# Designing a minibinder for a DUF433 domain-containing protein

The target is a DUF433 domain-containing protein from the Microgenomates group.

Target sequence: MHTYQIFSVEGNEIPFIPKKLFSEYPDIVSDLNIHSGWPCIKNTRIKATDIFMAQVLKGYGIEKMVLDFKSMSIKVTKKELEEACRFTIEWLHALNEKKTTKTSK

Starting binder sequence: SREELERRLDELRRKFDEVTDEKKRELKEGGGKNEDKIENKYHLKYLQIMIEYLAVLDMLAAQ

Co-folded model of the target and the binder:
């Protein structure tokens, strides 16, 4: 069963997120009080998509991220950062698949 | 071709930087108000760029 969650915050909606992703990546959570429900690493305000963008688009290494977060007193592990990226990759694939099954305009 | 795909990645990174510049200007103009709404608006723009970027990466990996 594919259940879509649509989060509304003042005229904008977060695109659907397959609920199975939260089961597969228990360290990634959606809390409406944290970034309007954007998926975040649990117990932090770090969006999973931020980790993907830093690593994949900007080439920011996971090991360096761990050190930088530690220097900011933000508790996050390498495992959690890797899960944030994998969560995002699977989410982006799901969004792209939905987009390709619709006539795009 | 690999060269075309790599040029597309560069273009998407440029678009990412442009979105970031737009977000920074809007946050400054808002004076600290509506930050959640502005962040959400621009994160939706980032998401579209991320979708396209990953698709190009998938094509490169299939080479």
């Amino acid at each position: 069963m594919h259940t879509y969650q649509i989060f509304s915050v003042e005229g904008n909606e977060i695109p659907f997120i397959p609920k199975k992703l939260f089961s597969e990546y228990p360290d990634i959570v959606s809390d409406l009080n944290i970034h309007s429900g954007w998926p975040c690493i649990k117990n932090t305000r770090i969006k999973a998509t931020d980790i993907f963008m830093a690593q994949v688009l900007k080439g920011y290494g996971i090991e360096k991220m761990v050190l930088d977060f530690k220097s900011m007193s933000i508790k996050v592990t390498k495992k959690e950062l890797e899960e944030a990226c994998r969560f995002t990759i699977e989410w982006l694939h799901a969004l792209n698949e939905k987009k390709t099954t619709k006539t795009s305009k | 071709s690999r060269e075309e795909l790599e040029r597309r990645l560069d273009e998407l990174r440029r678009k990412f930087d442009e979105v970031t510049d737009e977000k920074k200007r809007e946050l400054k103009e808002g004076g600290g108000k509506n930050e959640d709404k502005i962040e959400n608006k621009y994160h939706l723009k980032y998401l579209q760029i991320m979708i396209e970027y990953l698709a190009v990466l998938d094509m490169l990996a299939a080479q």

All structures and binding effects described here are computed predictions, not measurements.

## L54F

Problem: Would the L54F candidate outcompete the starting design for the target?

Solution: No, it is predicted to lose by a wide margin. L54, in the binder's second helix, rests against target I89, L92 and H93. Phenylalanine also reaches target F52, but binder D58 loses its hydrogen bond to target H93, and binder L47 loses contact with target L92. The ring probably crowds this site.

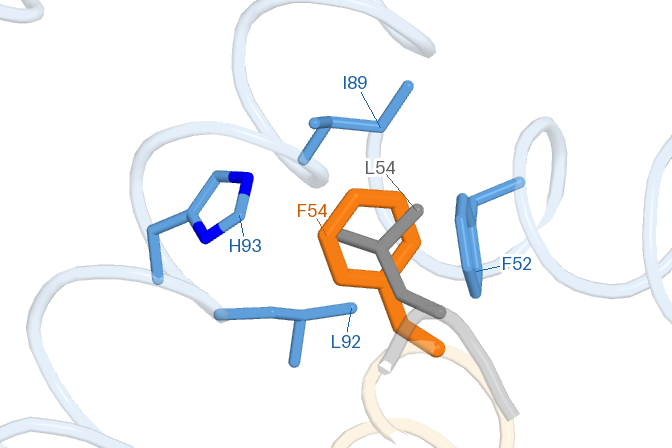
L54F beside target F52, I89, L92 and H93, with the old side chain gray, the new one orange and target residues blue. In every panel, a dashed line is a polar contact in that particular model; the text counts only contacts that most of the models share.

## I51R

Problem: In the computational model, does I51R tighten or loosen the complex?

Solution: It tightens the modelled complex. Arginine keeps isoleucine's contacts with target L92, L95 and N96, adding hydrogen bonds to N96 and the L95 backbone. One bond to N96 comes from the binder's own backbone. A long, flexible side chain may settle against this target helix better than a branched one. This becomes the best design so far.

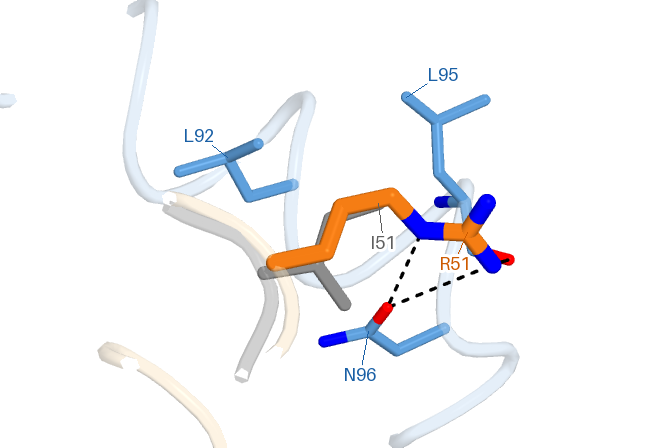
I51R with target L92, L95 and N96.

## L54I

Problem: Is L54I harmful or helpful to predicted binding?

Solution: Neither, apparently. Isoleucine retains target I89, L92 and H93 and adds F52, as phenylalanine did, but without disturbing its neighbors' contacts. The site seems to accept a side chain of leucine's size. L54 stays.

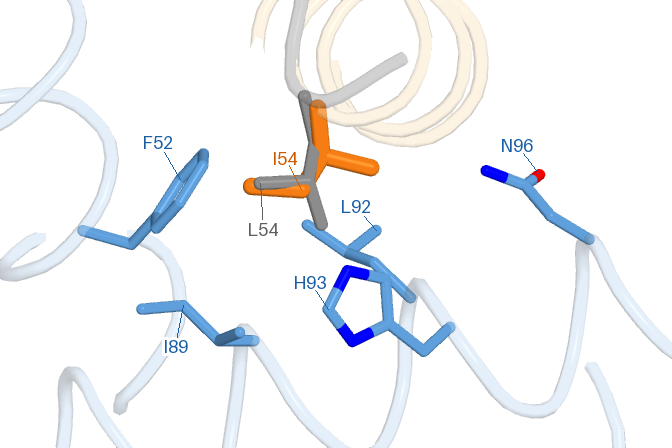
L54I with target F52, I89, L92, H93 and N96.

## Y53I

Problem: Is the binder predicted to bind better with Y53I?

Solution: No, worse. Binder Y53 lies across target V56 and L57, whereas isoleucine reaches only L57. Binder F16 also loses contact with target K58. The broad ring probably covers this hydrophobic patch more fully, and it is kept.

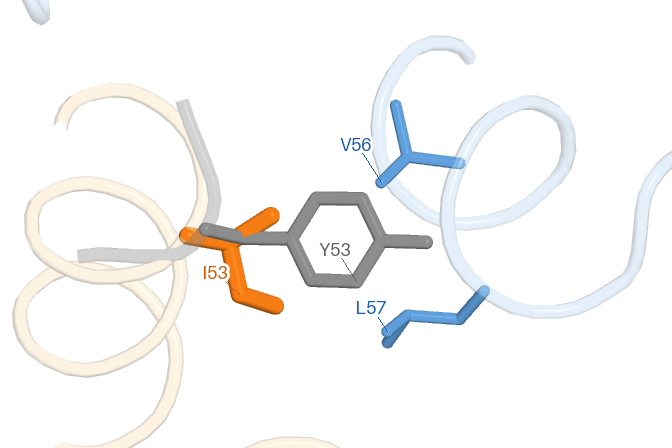
Y53I with target V56 and L57.

## K37E

Problem: Would the K37E candidate outcompete the best design so far?

Solution: Plausibly not; the predictions are evenly matched. Binder K37 only grazes target E10 and N12, and glutamate makes no lasting contact. Binder R51 packs less against target N96, at no evident cost. Charge seems to matter little at this edge, and K37 stays.

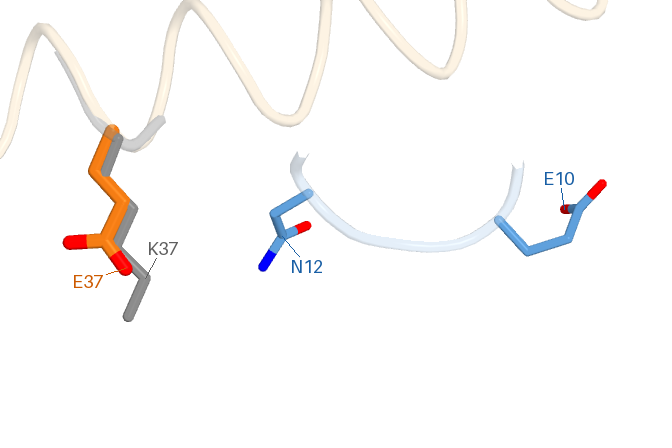
K37E with target E10 and N12.

## D17R, L44K, L54F and L57Y

Problem: In the model, do D17R, L44K, L54F and L57Y together tighten or loosen the complex?

Solution: They loosen the modelled complex greatly and are dropped. D17R, in the first helix, removes a salt bridge to target K58. L44K gives up target P15 while hydrogen bonding to the backbone of target G11, and the new Y57 finds no stable contact. Binder D58 again loses target H93. L54F was costly alone, so the others' share is unknown.

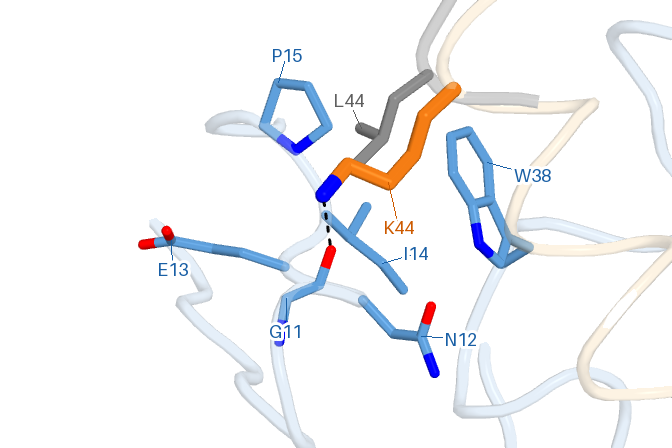
L44K with target G11, N12, P15 and W38.

## R13Q

Problem: Does the model find R13Q harmful or helpful?

Solution: Neither, apparently. Binder R13 just brushes target L57. Glutamine hydrogen bonds to that residue's backbone, while binder R51 loses its packing against target N96. A new bond at the rim may gain little because water is an equally good partner. R13 stays.

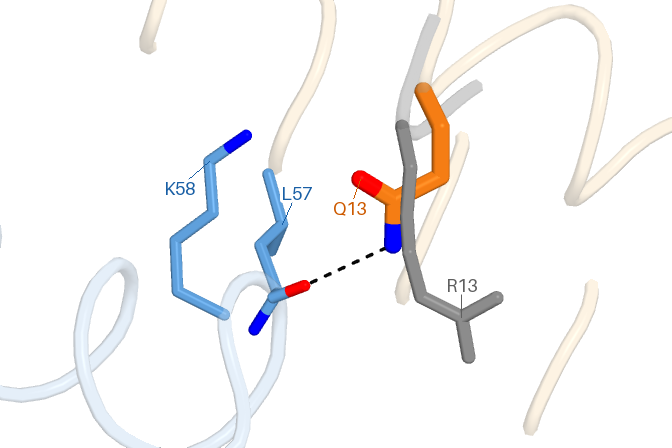
R13Q with target L57 and K58.

## R13H, K37Q, I49V and R51D

Problem: Is predicted binding better with R13H, K37Q, I49V and R51D?

Solution: No, much worse. The first three positions have little contact before or after. Aspartate at 51 gains a salt bridge to target K99 and still hydrogen bonds to target N96, but lets go of target L95. Binder M50 also loses target L92. The shorter side chain at 51 is a plausible culprit, though it is not tested alone. None is kept.

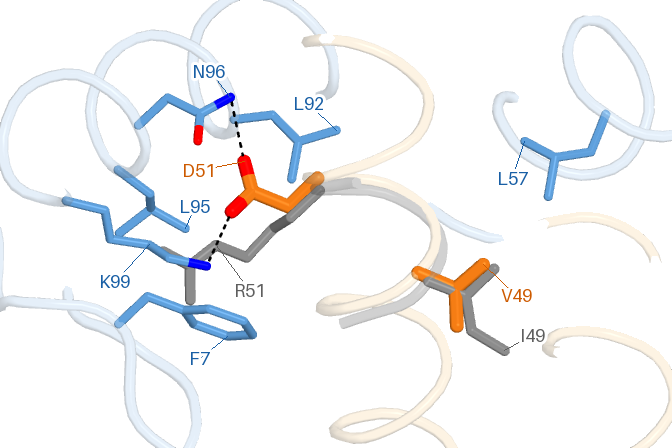
R51D and I49V with target L57, L92, L95, N96 and K99.

## H43F

Problem: Would the H43F candidate outcompete the best design so far?

Solution: No, the model suggests it would lose. Binder H43 touches target W38 and K47 and hydrogen bonds to target T49. Phenylalanine trades T49 for target H35, and binder R51 loses packing on target N96. A wholly nonpolar ring may suit these partly polar surroundings poorly. H43 stays.

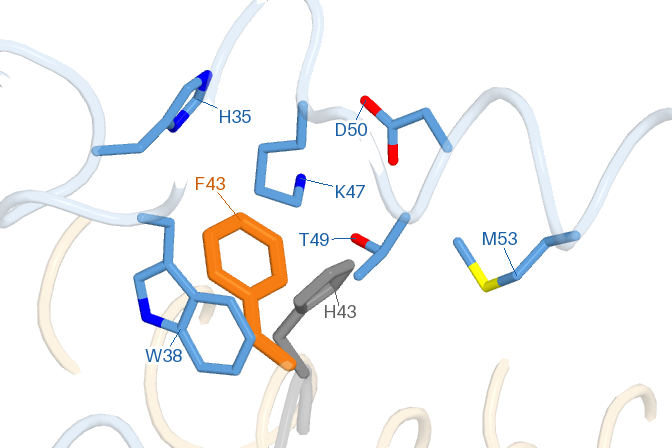
H43F with target H35, W38, K47 and T49.

## H43R

Problem: Does H43R tighten or loosen the modelled complex?

Solution: Neither; predicted binding is about the same. Arginine also leaves target T49, so that bond appears dispensable. It lies against target H35, W38 and K47, and its hydrogen bond to H35 may offset the nearby positive charge of K47. Binder L44 loses target N12. The mutation is not adopted.

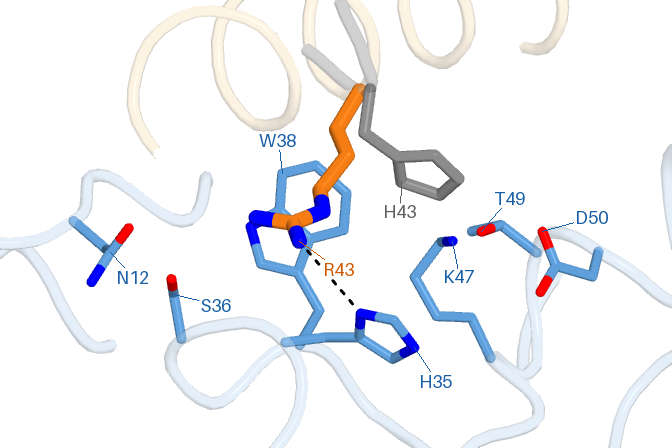
H43R with target H35, W38, K47 and T49.

## Y53K

Problem: Is Y53K predicted to be harmful or helpful?

Solution: Very harmful, apparently. Lysine still touches target V56 and L57 and even hydrogen bonds to the V56 backbone, so the contacts alone do not explain the loss. A thin, charged side chain probably covers these hydrophobic residues less well than a ring. Y53 stays.

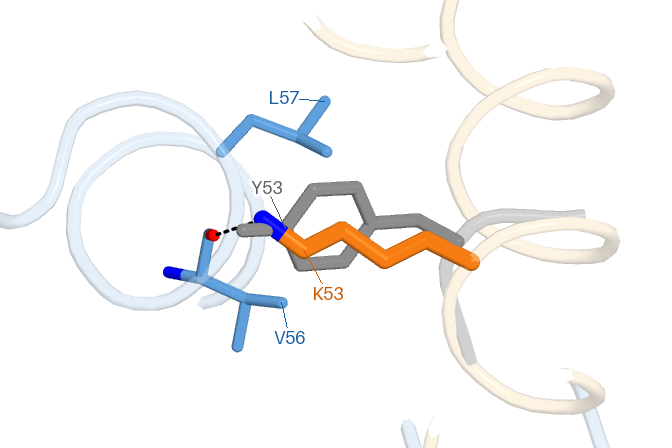
Y53K with target V56 and L57.

## R13I, N40M, H43I and M50L

Problem: Does the model bind the target better with R13I, N40M, H43I and M50L?

Solution: No, far worse, and it yields no reliable bound arrangement to inspect. The mutations remove the polar side chains that bonded to target N12, W38 and T49, and replace binder M50, which nestled among target T49, F52, M53 and L92. Blame cannot be assigned, and all are discarded.

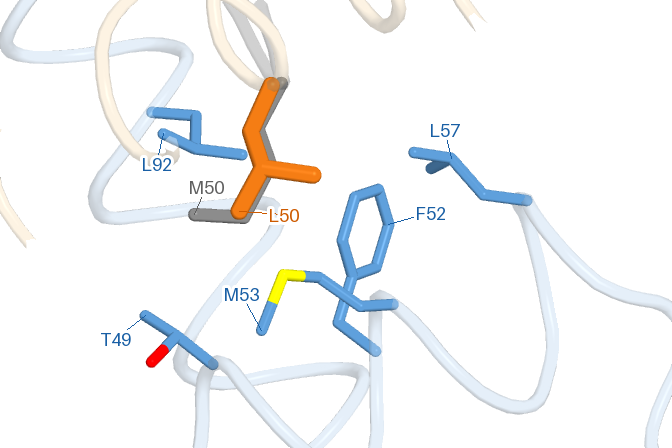
M50L with target T49, F52, M53 and L92.

## K15M, F16V, N40H and H43S

Problem: Would a candidate with K15M, F16V, N40H and H43S outcompete the best design so far?

Solution: Yes, the prediction is that it would. H40 keeps asparagine's hydrogen bond to target W38 and also packs against it, though the bond to target N12 goes. The small S43 retains only W38, while binder E39 now reaches target H35 and forms a salt bridge with target K47, perhaps using the freed space.

In the first helix, V16 largely withdraws from target M53, L57 and K58, binder R13 settles against L57, and position 15 remains out of contact. No single mutation can take the credit, and all four enter the new best design so far.

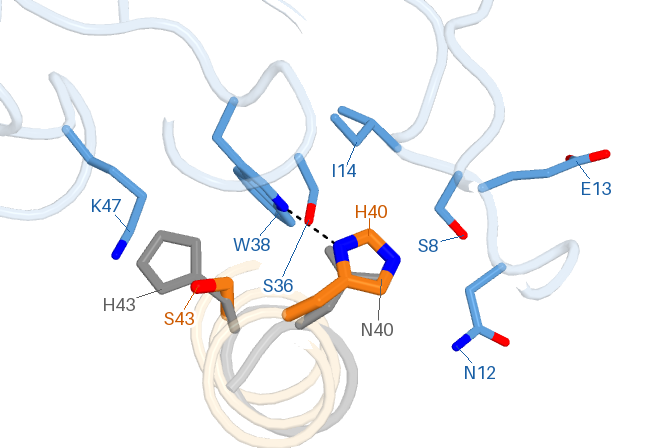
N40H and H43S with target N12, W38 and K47.

## D17T, D36Y, K37E and L54W

Problem: In the model, do D17T, D36Y, K37E and L54W tighten or loosen the complex?

Solution: They loosen the modelled complex sharply and are rejected. Tryptophan adds target F52 and a hydrogen bond to target H93, but the salt bridges to target K58 and K47 both vanish. Binder Y36 only skims target R45, and E37 holds nothing. Crowding at 54 would fit the phenylalanine result, though the lost bridges may also matter.

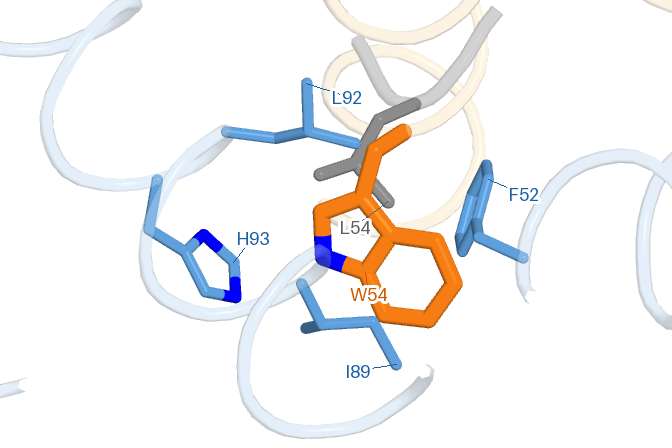
L54W with target F52, I89, L92 and H93.

## V16L, D17E, E39Q and D58E

Problem: Are V16L, D17E, E39Q and D58E together harmful or helpful in the prediction?

Solution: Strongly harmful, apparently. Binder L16 gains target L57 as binder R13 loses it, and E58 keeps the hydrogen bond to target H93. However, E17 misses target K58 despite retaining its charge, and neutral Q39 cannot form a salt bridge with target K47. Losing both bridges may explain why these conservative changes cost so much. None is carried forward.

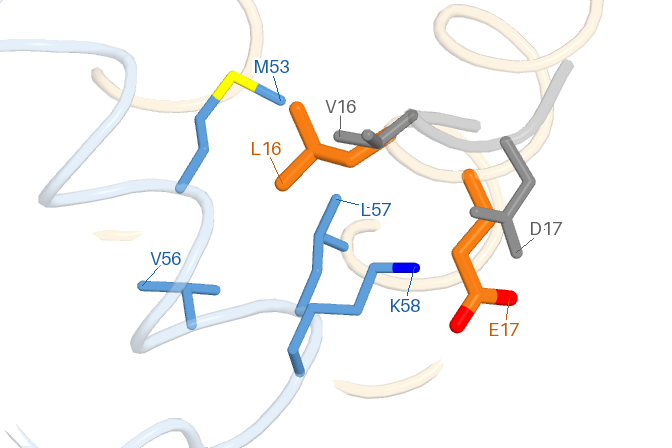
V16L and D17E with target M53, V56, L57 and K58.

## R51K

Problem: Is the binder expected to bind better with R51K?

Solution: No, about the same. Lysine lies along target L92, L95 and N96, and the binder backbone still bonds to N96. Neither losing arginine's side-chain hydrogen bonds nor approaching the positive target K99 has a clear cost. R51 stays.

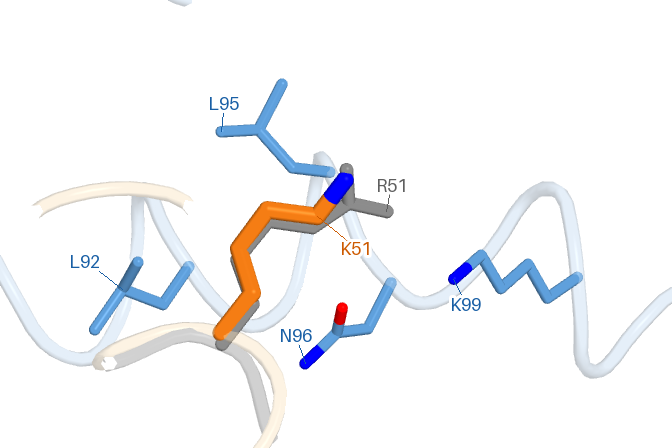
R51K with target L92, L95, N96 and K99.

## R51M

Problem: Would the R51M candidate outcompete the best design so far?

Solution: Plausibly not; they look evenly matched in the model. Uncharged methionine makes the same packing contacts and backbone bond as lysine. This suggests that the gain over isoleucine comes from a long, flexible shape rather than from charge. R51 is retained.

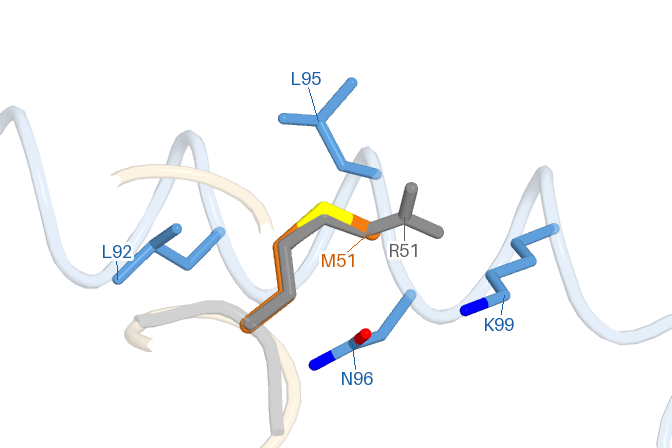
R51M with target L92, L95, N96 and K99.

## H40F, Y46W, L47Q and Y53L

Problem: Do H40F, Y46W, L47Q and Y53L tighten or loosen the modelled complex?

Solution: They loosen it severely in the prediction, leaving no trustworthy picture of the complex. L47Q puts a polar group where leucine met target P15, W38, W91, L92 and L95. H40F removes the side chain that bonded to target W38, Y46W enlarges the ring beside target M53, and Y53L removes another ring. Any could contribute, and none is kept.

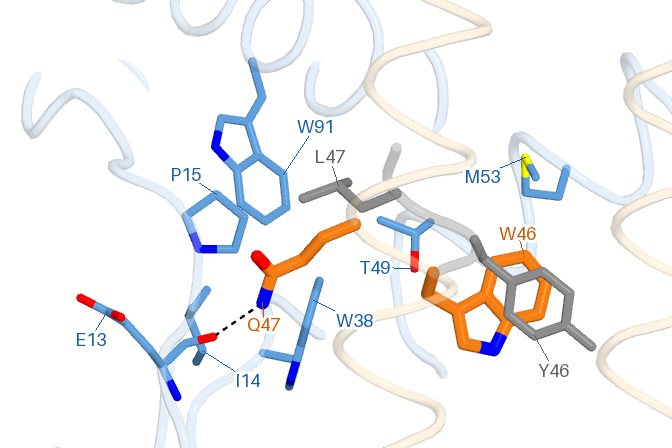
L47Q and Y46W with target P15, W38, M53 and W91.

## What this target wants from a binder

The best design overall carries K15M, F16V, N40H, H43S and I51R. It is predicted to bind better than the starting design, with a confidently modelled interface.

Final binder sequence: SREELERRLDELRRMVDEVTDEKKRELKEGGGKNEDKIEHKYSLKYLQIMREYLAVLDMLAAQ

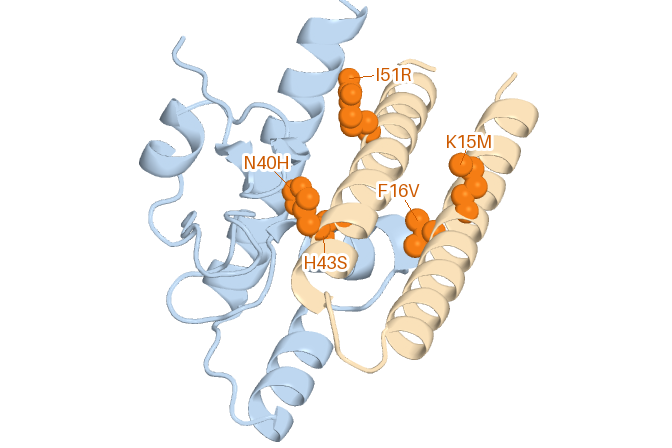
The whole final complex, with the target pale blue, the binder pale orange and side chains that differ from the start as orange spheres.

The predictions favor a hydrophobic face on the binder's second helix. Binder L47, M50 and L54 meet the target surface around L92, flanked by binder L44 and Y46. Position 54 accepts leucine or isoleucine, while 53 prefers tyrosine over target V56 and L57. Position 51 favors a long, flexible side chain along target L92, L95 and N96, whether arginine, lysine or methionine. Positions 44, 46, 47 and 50 are changed only in groups, so their individual needs are less certain.

Around this core, the favored design pairs binder D17 with target K58, binder E39 with target K47, and binder D58 with target H93. Binder H40 and S43 sit against target W38, an arrangement supported only as part of a combined change.

The predictions argue against large rings at binder position 54, isoleucine or lysine at 53, and phenylalanine at 43. More tentatively, they disfavor aspartate at 51, a polar residue at 47, and breaking the salt bridges. An added contact or hydrogen bond is not enough by itself to improve predicted binding.